A nanobody against an HPt domain-containing protein from Bermanella

The starting design is a nanobody (VHH) that meets a largely helical surface of this Bermanella protein with all three CDR loops.

Target sequence: MSDWPSQLPGLDINQALTQLGGKKNLYLRLMGMFMDGHAQDAEHIRAAANNQDWTSVYEINHALKGVTGNIAATDLYQLCVALDAKLKQENHDVAEELDQMPGAMAQLLESVETVKNLPAE

Starting nanobody: QVQLVESGGGLVQPRGSLRLSCAASGFTSSYLIMSWYRQAPGKEREMVSTIFILFDEKNYSDSVKGRFTISRDNAKNTVYLHMNSLKPEDTAVYYCNAGLTPDGPWGQGTQVTVSS

The two are predicted to dock like this:
Amino acid sequence: MSDWPSQLPGLDINQALTQLGGKKNLYLRLMGMFMDGHAQDAEHIRAAANNQDWTSVYEINHALKGVTGNIAATDLYQLCVALDAKLKQENHDVAEELDQMPGAMAQLLESVETVKNLPAE
Amino acid sequence: QVQLVESGGGLVQPRGSLRLSCAASGFTSSYLIMSWYRQAPGKEREMVSTIFILFDEKNYSDSVKGRFTISRDNAKNTVYLHMNSLKPEDTAVYYCNAGLTPDGPWGQGTQVTVSS
């Protein structure tokens, strides 16, 4: 814990490690699963929205909300929450959220790479 | 929105056992982490146990290791805390939480009281 930053852009490391009992290797496994399955989700959401495929937007975003919660990816998580709330109301005025997601994802991916290069216990 | 409902608390004698349940609604397969916390009067809320659903990996605080077991029922979206060999210091309100975000929903909790 003292070897790692408490946070990086878009990533609340201290919150995650507090809940994980300081188990850095477990946190790295969660981030690996995120990278393997969800690193392209912002692109897929945008593509689905461009096709007006709102069922796919909802499904992809709902999954992304959960997995960003698994790694304390707070900025992207909050965008997912906002988008999810609008979609549940059948509100497709979501340009604000969609415009921010690619940047938030890119920021998160850089922070995850930084953490992966930190010394693990 | 994920909603979590804890149940199964009660009064039990020392060395007794209880099973707590955390029923989740709005929970999807993308949520990989469920945790139990507890808060005794005048103390901070502390982690008790965590289950990493896809990894089938479980974590326990040192104070409960060997006595408590966390498990899940995938069909019901329910996580359990099996508490054995209960001690008076286990007396607390027990809460469940999903994910690693600090603002996740906290239910009303379920009271566990260990006394003779």

Numbering runs sequentially along each chain, without an antibody scheme. CDR1 lies against the target's H62, A63, G66 and N70. In CDR2, F52, L54 and F55 cover a hydrophobic patch formed by the target's L20, L26, L30 and M33. CDR3 stretches from the target's Q15 to its Y77 and Q78, with the binder's L100 in a backbone hydrogen bond to target G69. All structures here are models, and every effect on binding is computed from them, not measured. Each round is compared with the working design, the best one so far.

1. Problem: What does I33Y do in CDR1? Solution: Predicted binding is weaker. I33 rests against the target's N70, while the tyrosine variant yields no reliable model of the complex. The larger ring may not fit, but there are no new contacts to check that against. I33 stays.

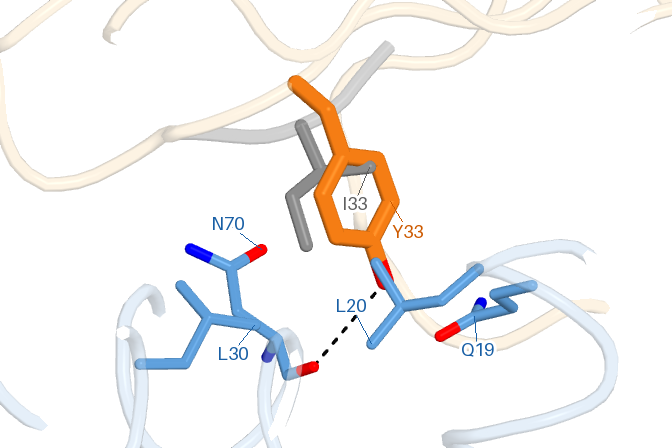
I33Y near target Q19, L20, L30 and N70, with the old side chain gray, the new one orange and target residues blue. Dashes in these pictures mark polar contacts in a single prediction; the discussion ignores those that don't recur across predictions.

2. Problem: How does the design respond to T28N+G99W, in CDR1 and CDR3? Solution: The pair weakens predicted binding. T28 sits on target H62, and G99 only grazes target Q19, G69 and N70. After the change, the binder cannot be placed with confidence. Tryptophan could crowd the space glycine leaves, but either substitution may be responsible, and both are dropped.

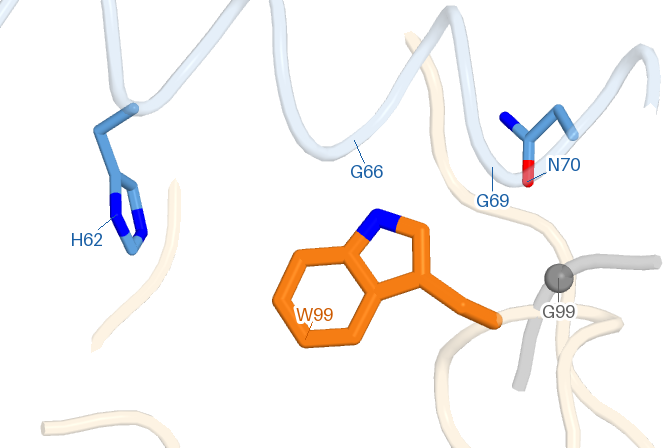
G99W with target H62, G66, G69 and N70.

3. Problem: What follows from F55M in CDR2? Solution: Binding is predicted to be weaker. The phenylalanine lies across target L26, R29, L30 and M33, and methionine gives no trustworthy pose. A flexible chain, though hydrophobic, probably replaces that broad, rigid face poorly. F55 remains.

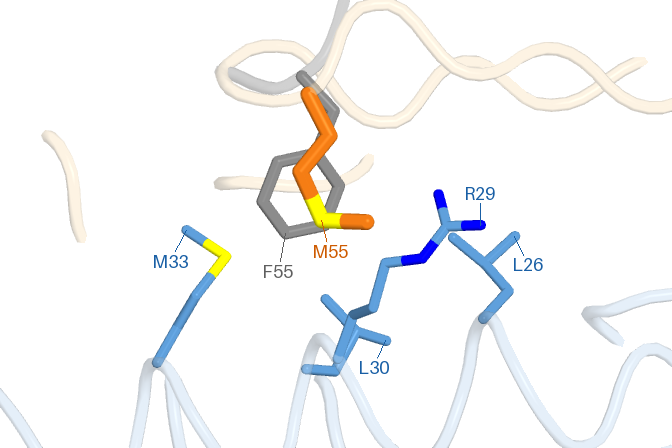
F55M with target L26, R29, L30 and M33.

4. Problem: And F52L, in the same loop? Solution: Predicted binding is about the same. Leucine keeps the ring's contacts with target L20 and L26 but not L30, and the binder's L54 leaves target M33. An aromatic ring appears dispensable here, but with no gain the working design keeps F52.

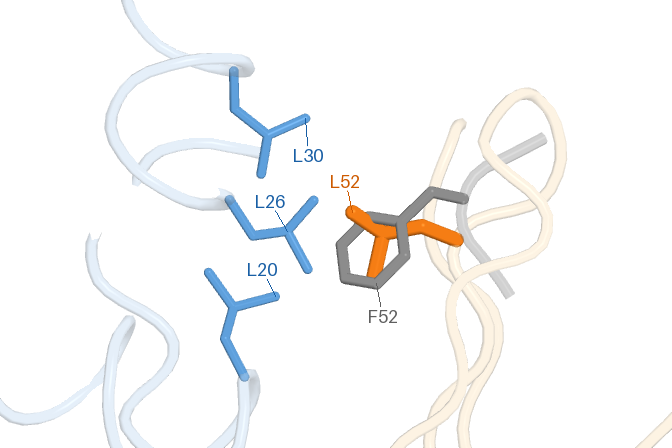
F52L with target L20, L26 and L30.

5. Problem: What is the effect of P102K in CDR3? Solution: Predicted binding is stronger. Lysine leans on target Q15 just as proline does. Elsewhere, the binder's G104 gains a backbone hydrogen bond to target Y77 and its Q1 reaches target K88, while L100 loses its backbone bond to Q15. No salt bridge appears for the lysine, so the benefit may come from releasing proline's constraint on the loop. P102K joins the working design.

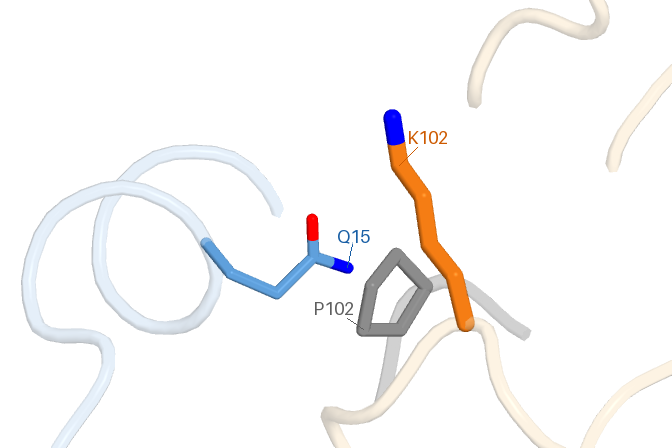
P102K with target Q15.

6. Problem: What about the neighbouring substitution, T101L? Solution: It strengthens predicted binding. Threonine touches target G69 and Y77, whereas leucine trades G69 for A72 and T74 while holding Y77. The binder's L100 also recovers its backbone bond to target Q15. A longer nonpolar side chain seems to cover these small residues and the tyrosine ring better. T101L is carried forward.

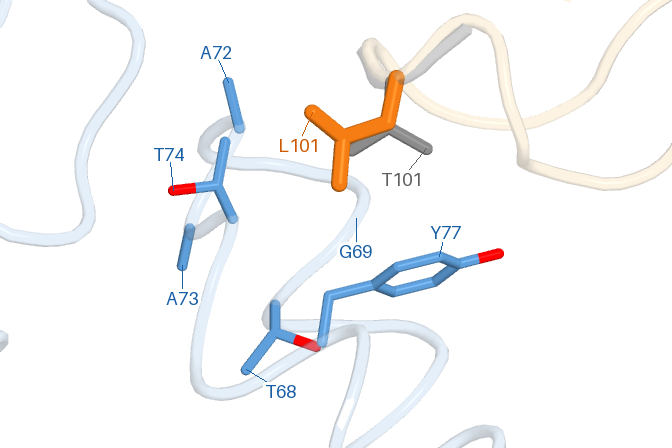
T101L with target T68, G69, A72, A73, T74 and Y77.

7. Problem: How does S29F in CDR1 fare? Solution: Predicted binding comes out weaker. Neither serine nor phenylalanine makes lasting contact with the target, but the adjacent S30 loses its contact with target G66. The effect is presumably indirect, through the shape of the loop. The substitution is set aside.

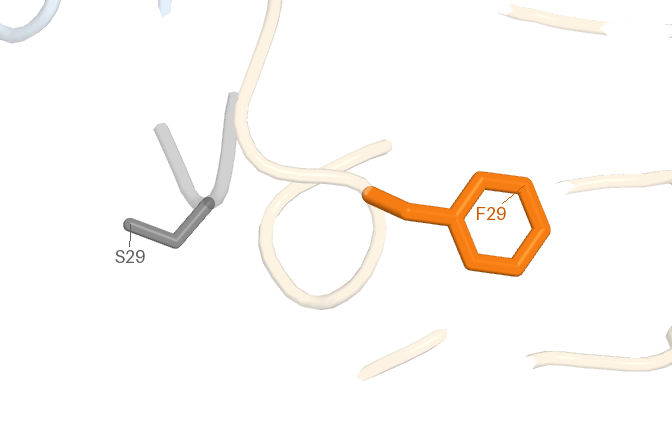
S29F, with the old binder overlaid on the new pose and no target residue near enough to draw.

8. Problem: What happens with I33V? Solution: Predicted binding is essentially unchanged. Isoleucine by now rests on target L30 as well as N70, and the shorter valine only brushes them. Together with round 1, this suggests that the site tolerates trimming more readily than added bulk. I33 is retained.

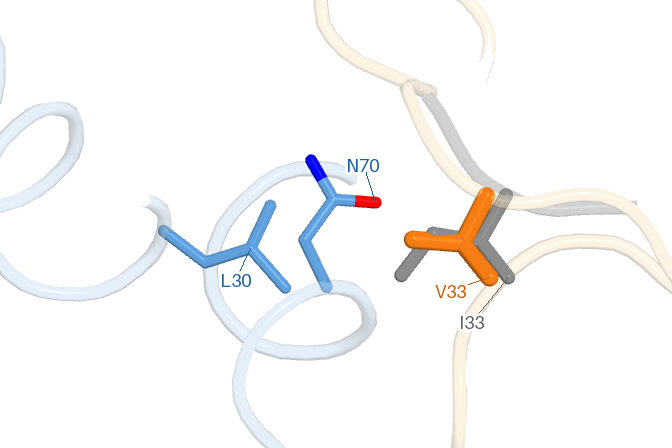
I33V with target L30 and N70.

9. Problem: What comes of S29F+S30G? Solution: Together they give weaker predicted binding. F29 again makes no lasting contact. Glycine preserves the backbone hydrogen bond to target N70 but gives up serine's packing against A63 and G66. The binder's L32 also loses target M33, and its L101 loses target T74. Since S29F is unfavorable alone, the glycine's share is unclear. Neither is kept.

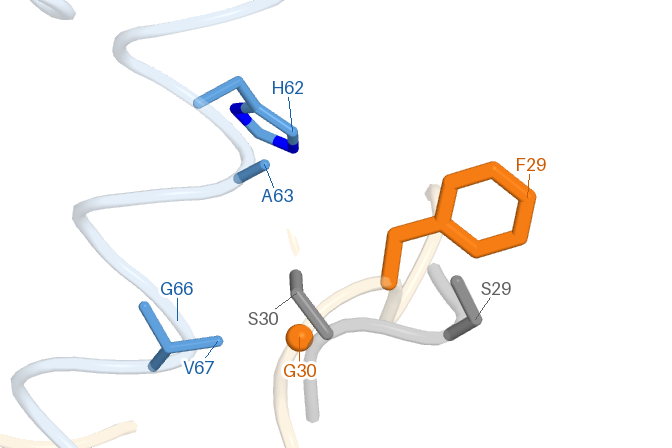
S29F+S30G with target H62, A63, G66 and V67.

10. Problem: Where does F55L leave the design? Solution: Predicted binding is much weaker. In the working design the ring lies against target R29 and M33, and with leucine no dependable pose emerges. Methionine and leucine both fall short, which suggests that this helical surface needs the ring's flat shape as well as its hydrophobicity. F55 stays.

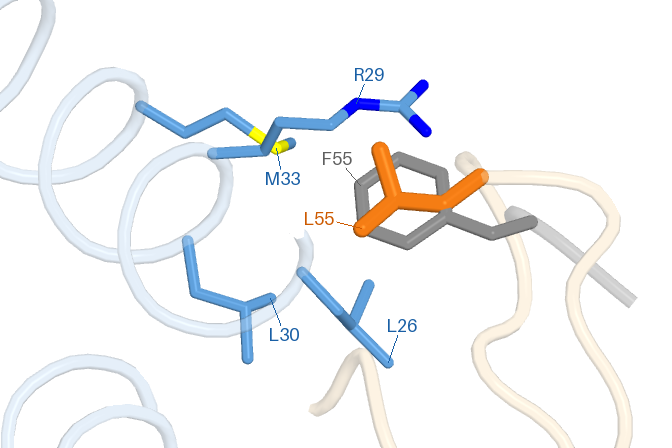
F55L with target L26, R29, L30 and M33.

11. Problem: What does F52V do? Solution: Predicted binding is much stronger. At this stage F52 packs only against target L26, and valine does the same, so the contacts do not account for the gain. A compact, beta-branched residue might seat CDR2 better. Size alone is an uncertain explanation, because leucine made no difference in an earlier background. The working design takes F52V.

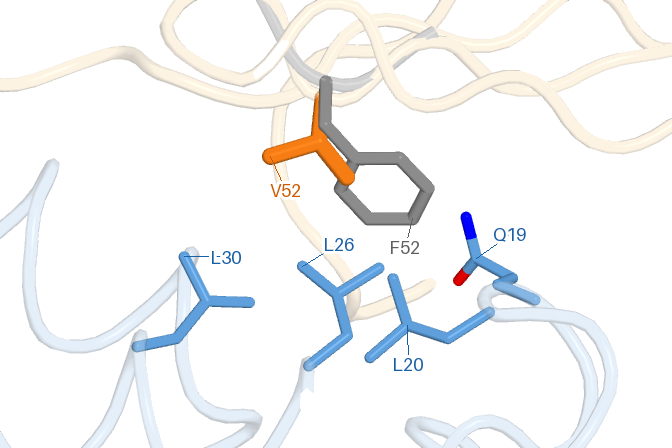
F52V with target Q19, L20, L26 and L30.

12. Problem: How does D103Y in CDR3 compare? Solution: The model predicts weaker binding. Aspartate hydrogen-bonds to target Q78, and tyrosine exchanges that bond for packing against target Y77. The aromatic contact apparently does not repay the loss of a well-placed polar partner. D103 is kept.

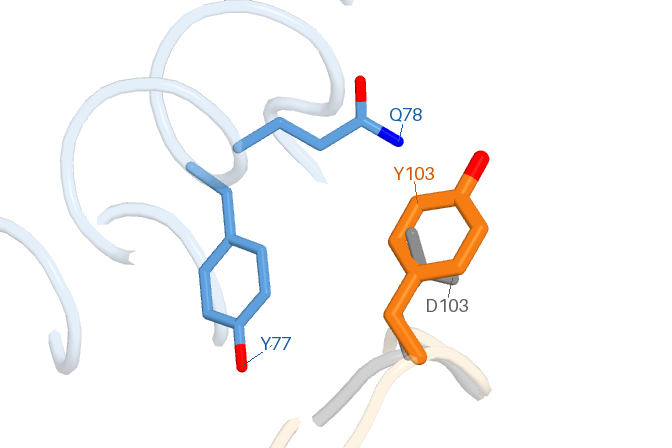
D103Y with target Y77 and Q78.

13. Problem: What about L100I, which exchanges one isomer for another? Solution: Predicted binding weakens. Isoleucine keeps the backbone bonds to target Q15 and G69 and the packing on A16, Q19, L20 and N70, but touches Q15 in place of A72. The binder's T50 gains a hydrogen bond to target Q19, and L101 gains one to target G69. However, its L32 loses both bond and packing with target N70, and K102 comes off target Q15. Branching closer to the backbone may shift how the binder sits. L100 stays.

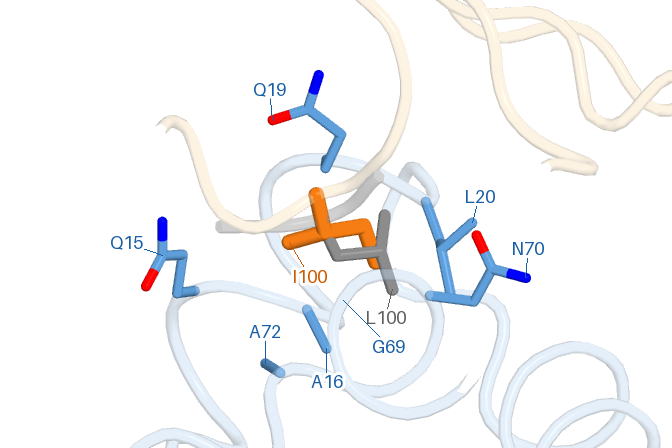
L100I with target Q15, A16, Q19, L20, G69, N70 and A72.

14. Problem: What results from L100H+G104R? Solution: Binding is predicted to be much weaker. Histidine hydrogen-bonds to target Q19 and touches N70, but lacks leucine's backbone bonds to Q15 and G69 and its packing on A16, L20 and A72. G104 skims target Y77, while arginine finds no stable partner. The binder's L32 loses target N70, its N59 moves from target Q19 to K23, and its T50 bonds to the Q19 backbone. A polar ring in leucine's place is a plausible cause, though the substitutions are not tested separately. Both are discarded.

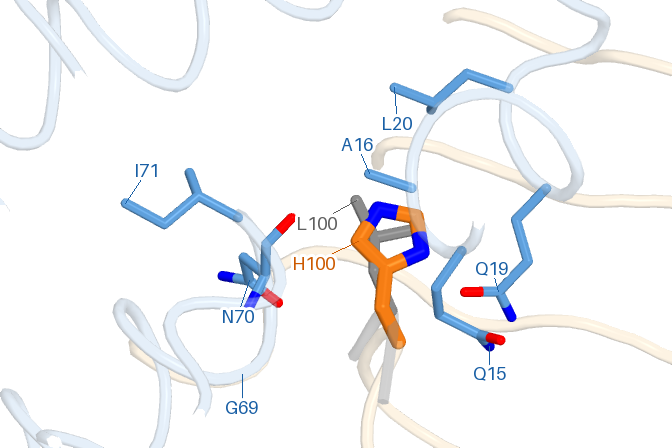
L100H with target Q15, A16, Q19, L20, G69, N70 and I71.

15. Problem: What is the effect of L54M in CDR2? Solution: Predicted binding holds about level. Both side chains rest on target M33, and the binder's I33 picks up target L30. Either nonpolar chain seems adequate for this contact, so L54 remains.

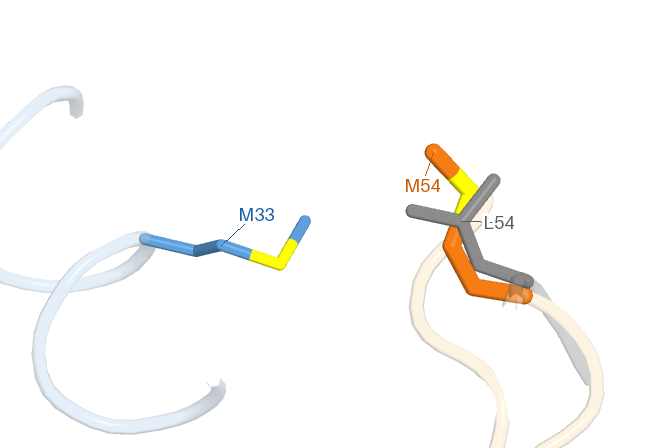
L54M with target M33.

16. Problem: How does S29F+Y31L fare in CDR1? Solution: Predicted binding becomes stronger. F29 has no lasting target contact. Y31 lies on target G66, whereas L31 makes a backbone hydrogen bond to N70, a bond that S30 loses along with its contact to A63. The binder's I33 gains target L30, and its L32 leaves target M33. The loop appears to settle differently. S29F alone weakened the prediction in an earlier background, but Y31L is never tried alone, so the gain belongs to the pair. Both are adopted.

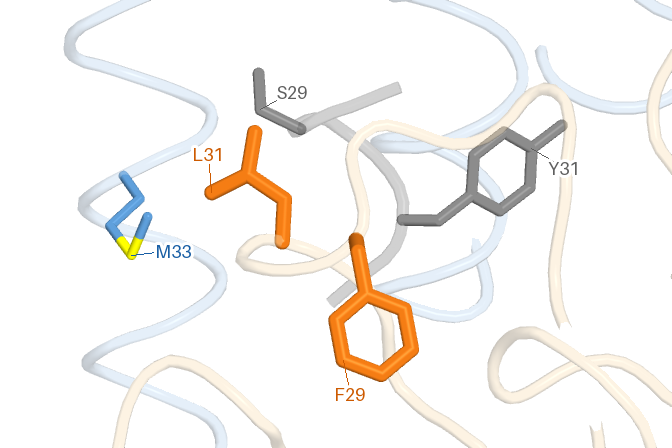
S29F+Y31L with target M33, the old binder overlaid on the new pose.

The best design overall carries S29F+Y31L+F52V+L101 in place of T101, together with P102K. Its predicted binding is much stronger than that of the starting design, and its interface is modelled with confidence.

Final nanobody: QVQLVESGGGLVQPRGSLRLSCAASGFTFSLLIMSWYRQAPGKEREMVSTIVILFDEKNYSDSVKGRFTISRDNAKNTVYLHMNSLKPEDTAVYYCNAGLLKDGPWGQGTQVTVSS

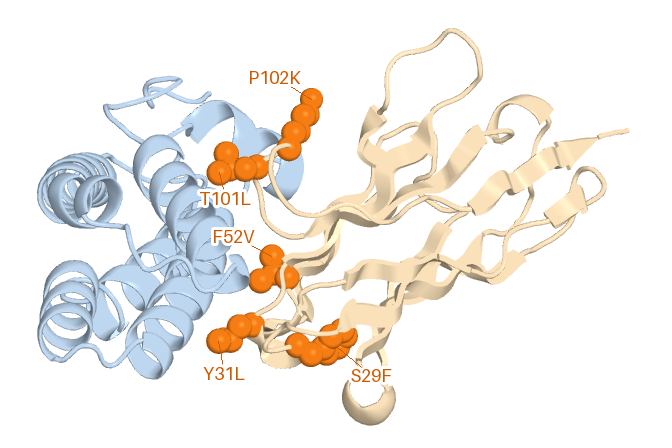
The whole final complex, with the target pale blue, the binder pale orange and side chains that differ from the start as orange spheres.

What does this target want from a binder? In CDR3, the predictions favor leucine at 100, lying among target A16, Q19, L20 and N70 with backbone bonds to Q15 and G69. They also favor leucine at 101 against target A72, T74 and Y77, lysine over proline at 102, and aspartate at 103 to bond with target Q78.

In CDR2, they favor phenylalanine at 55 across target L26, R29 and M33, a compact valine at 52, and leucine or methionine at 54. In CDR1, they favor isoleucine or valine at 33 and the F29 and L31 pair, with a backbone bond to target N70. The final model adds polar contacts that no substitution tests directly, including a salt bridge from the binder's E57 to target K23 and hydrogen bonds from its S35 and N59 to target Q19.

The predictions argue against tyrosine at binder positions 33 or 103, methionine or leucine at 55, isoleucine at 100, and S29F alone or with S30G. They also disfavor T28N+G99W and, strongly, L100H+G104R.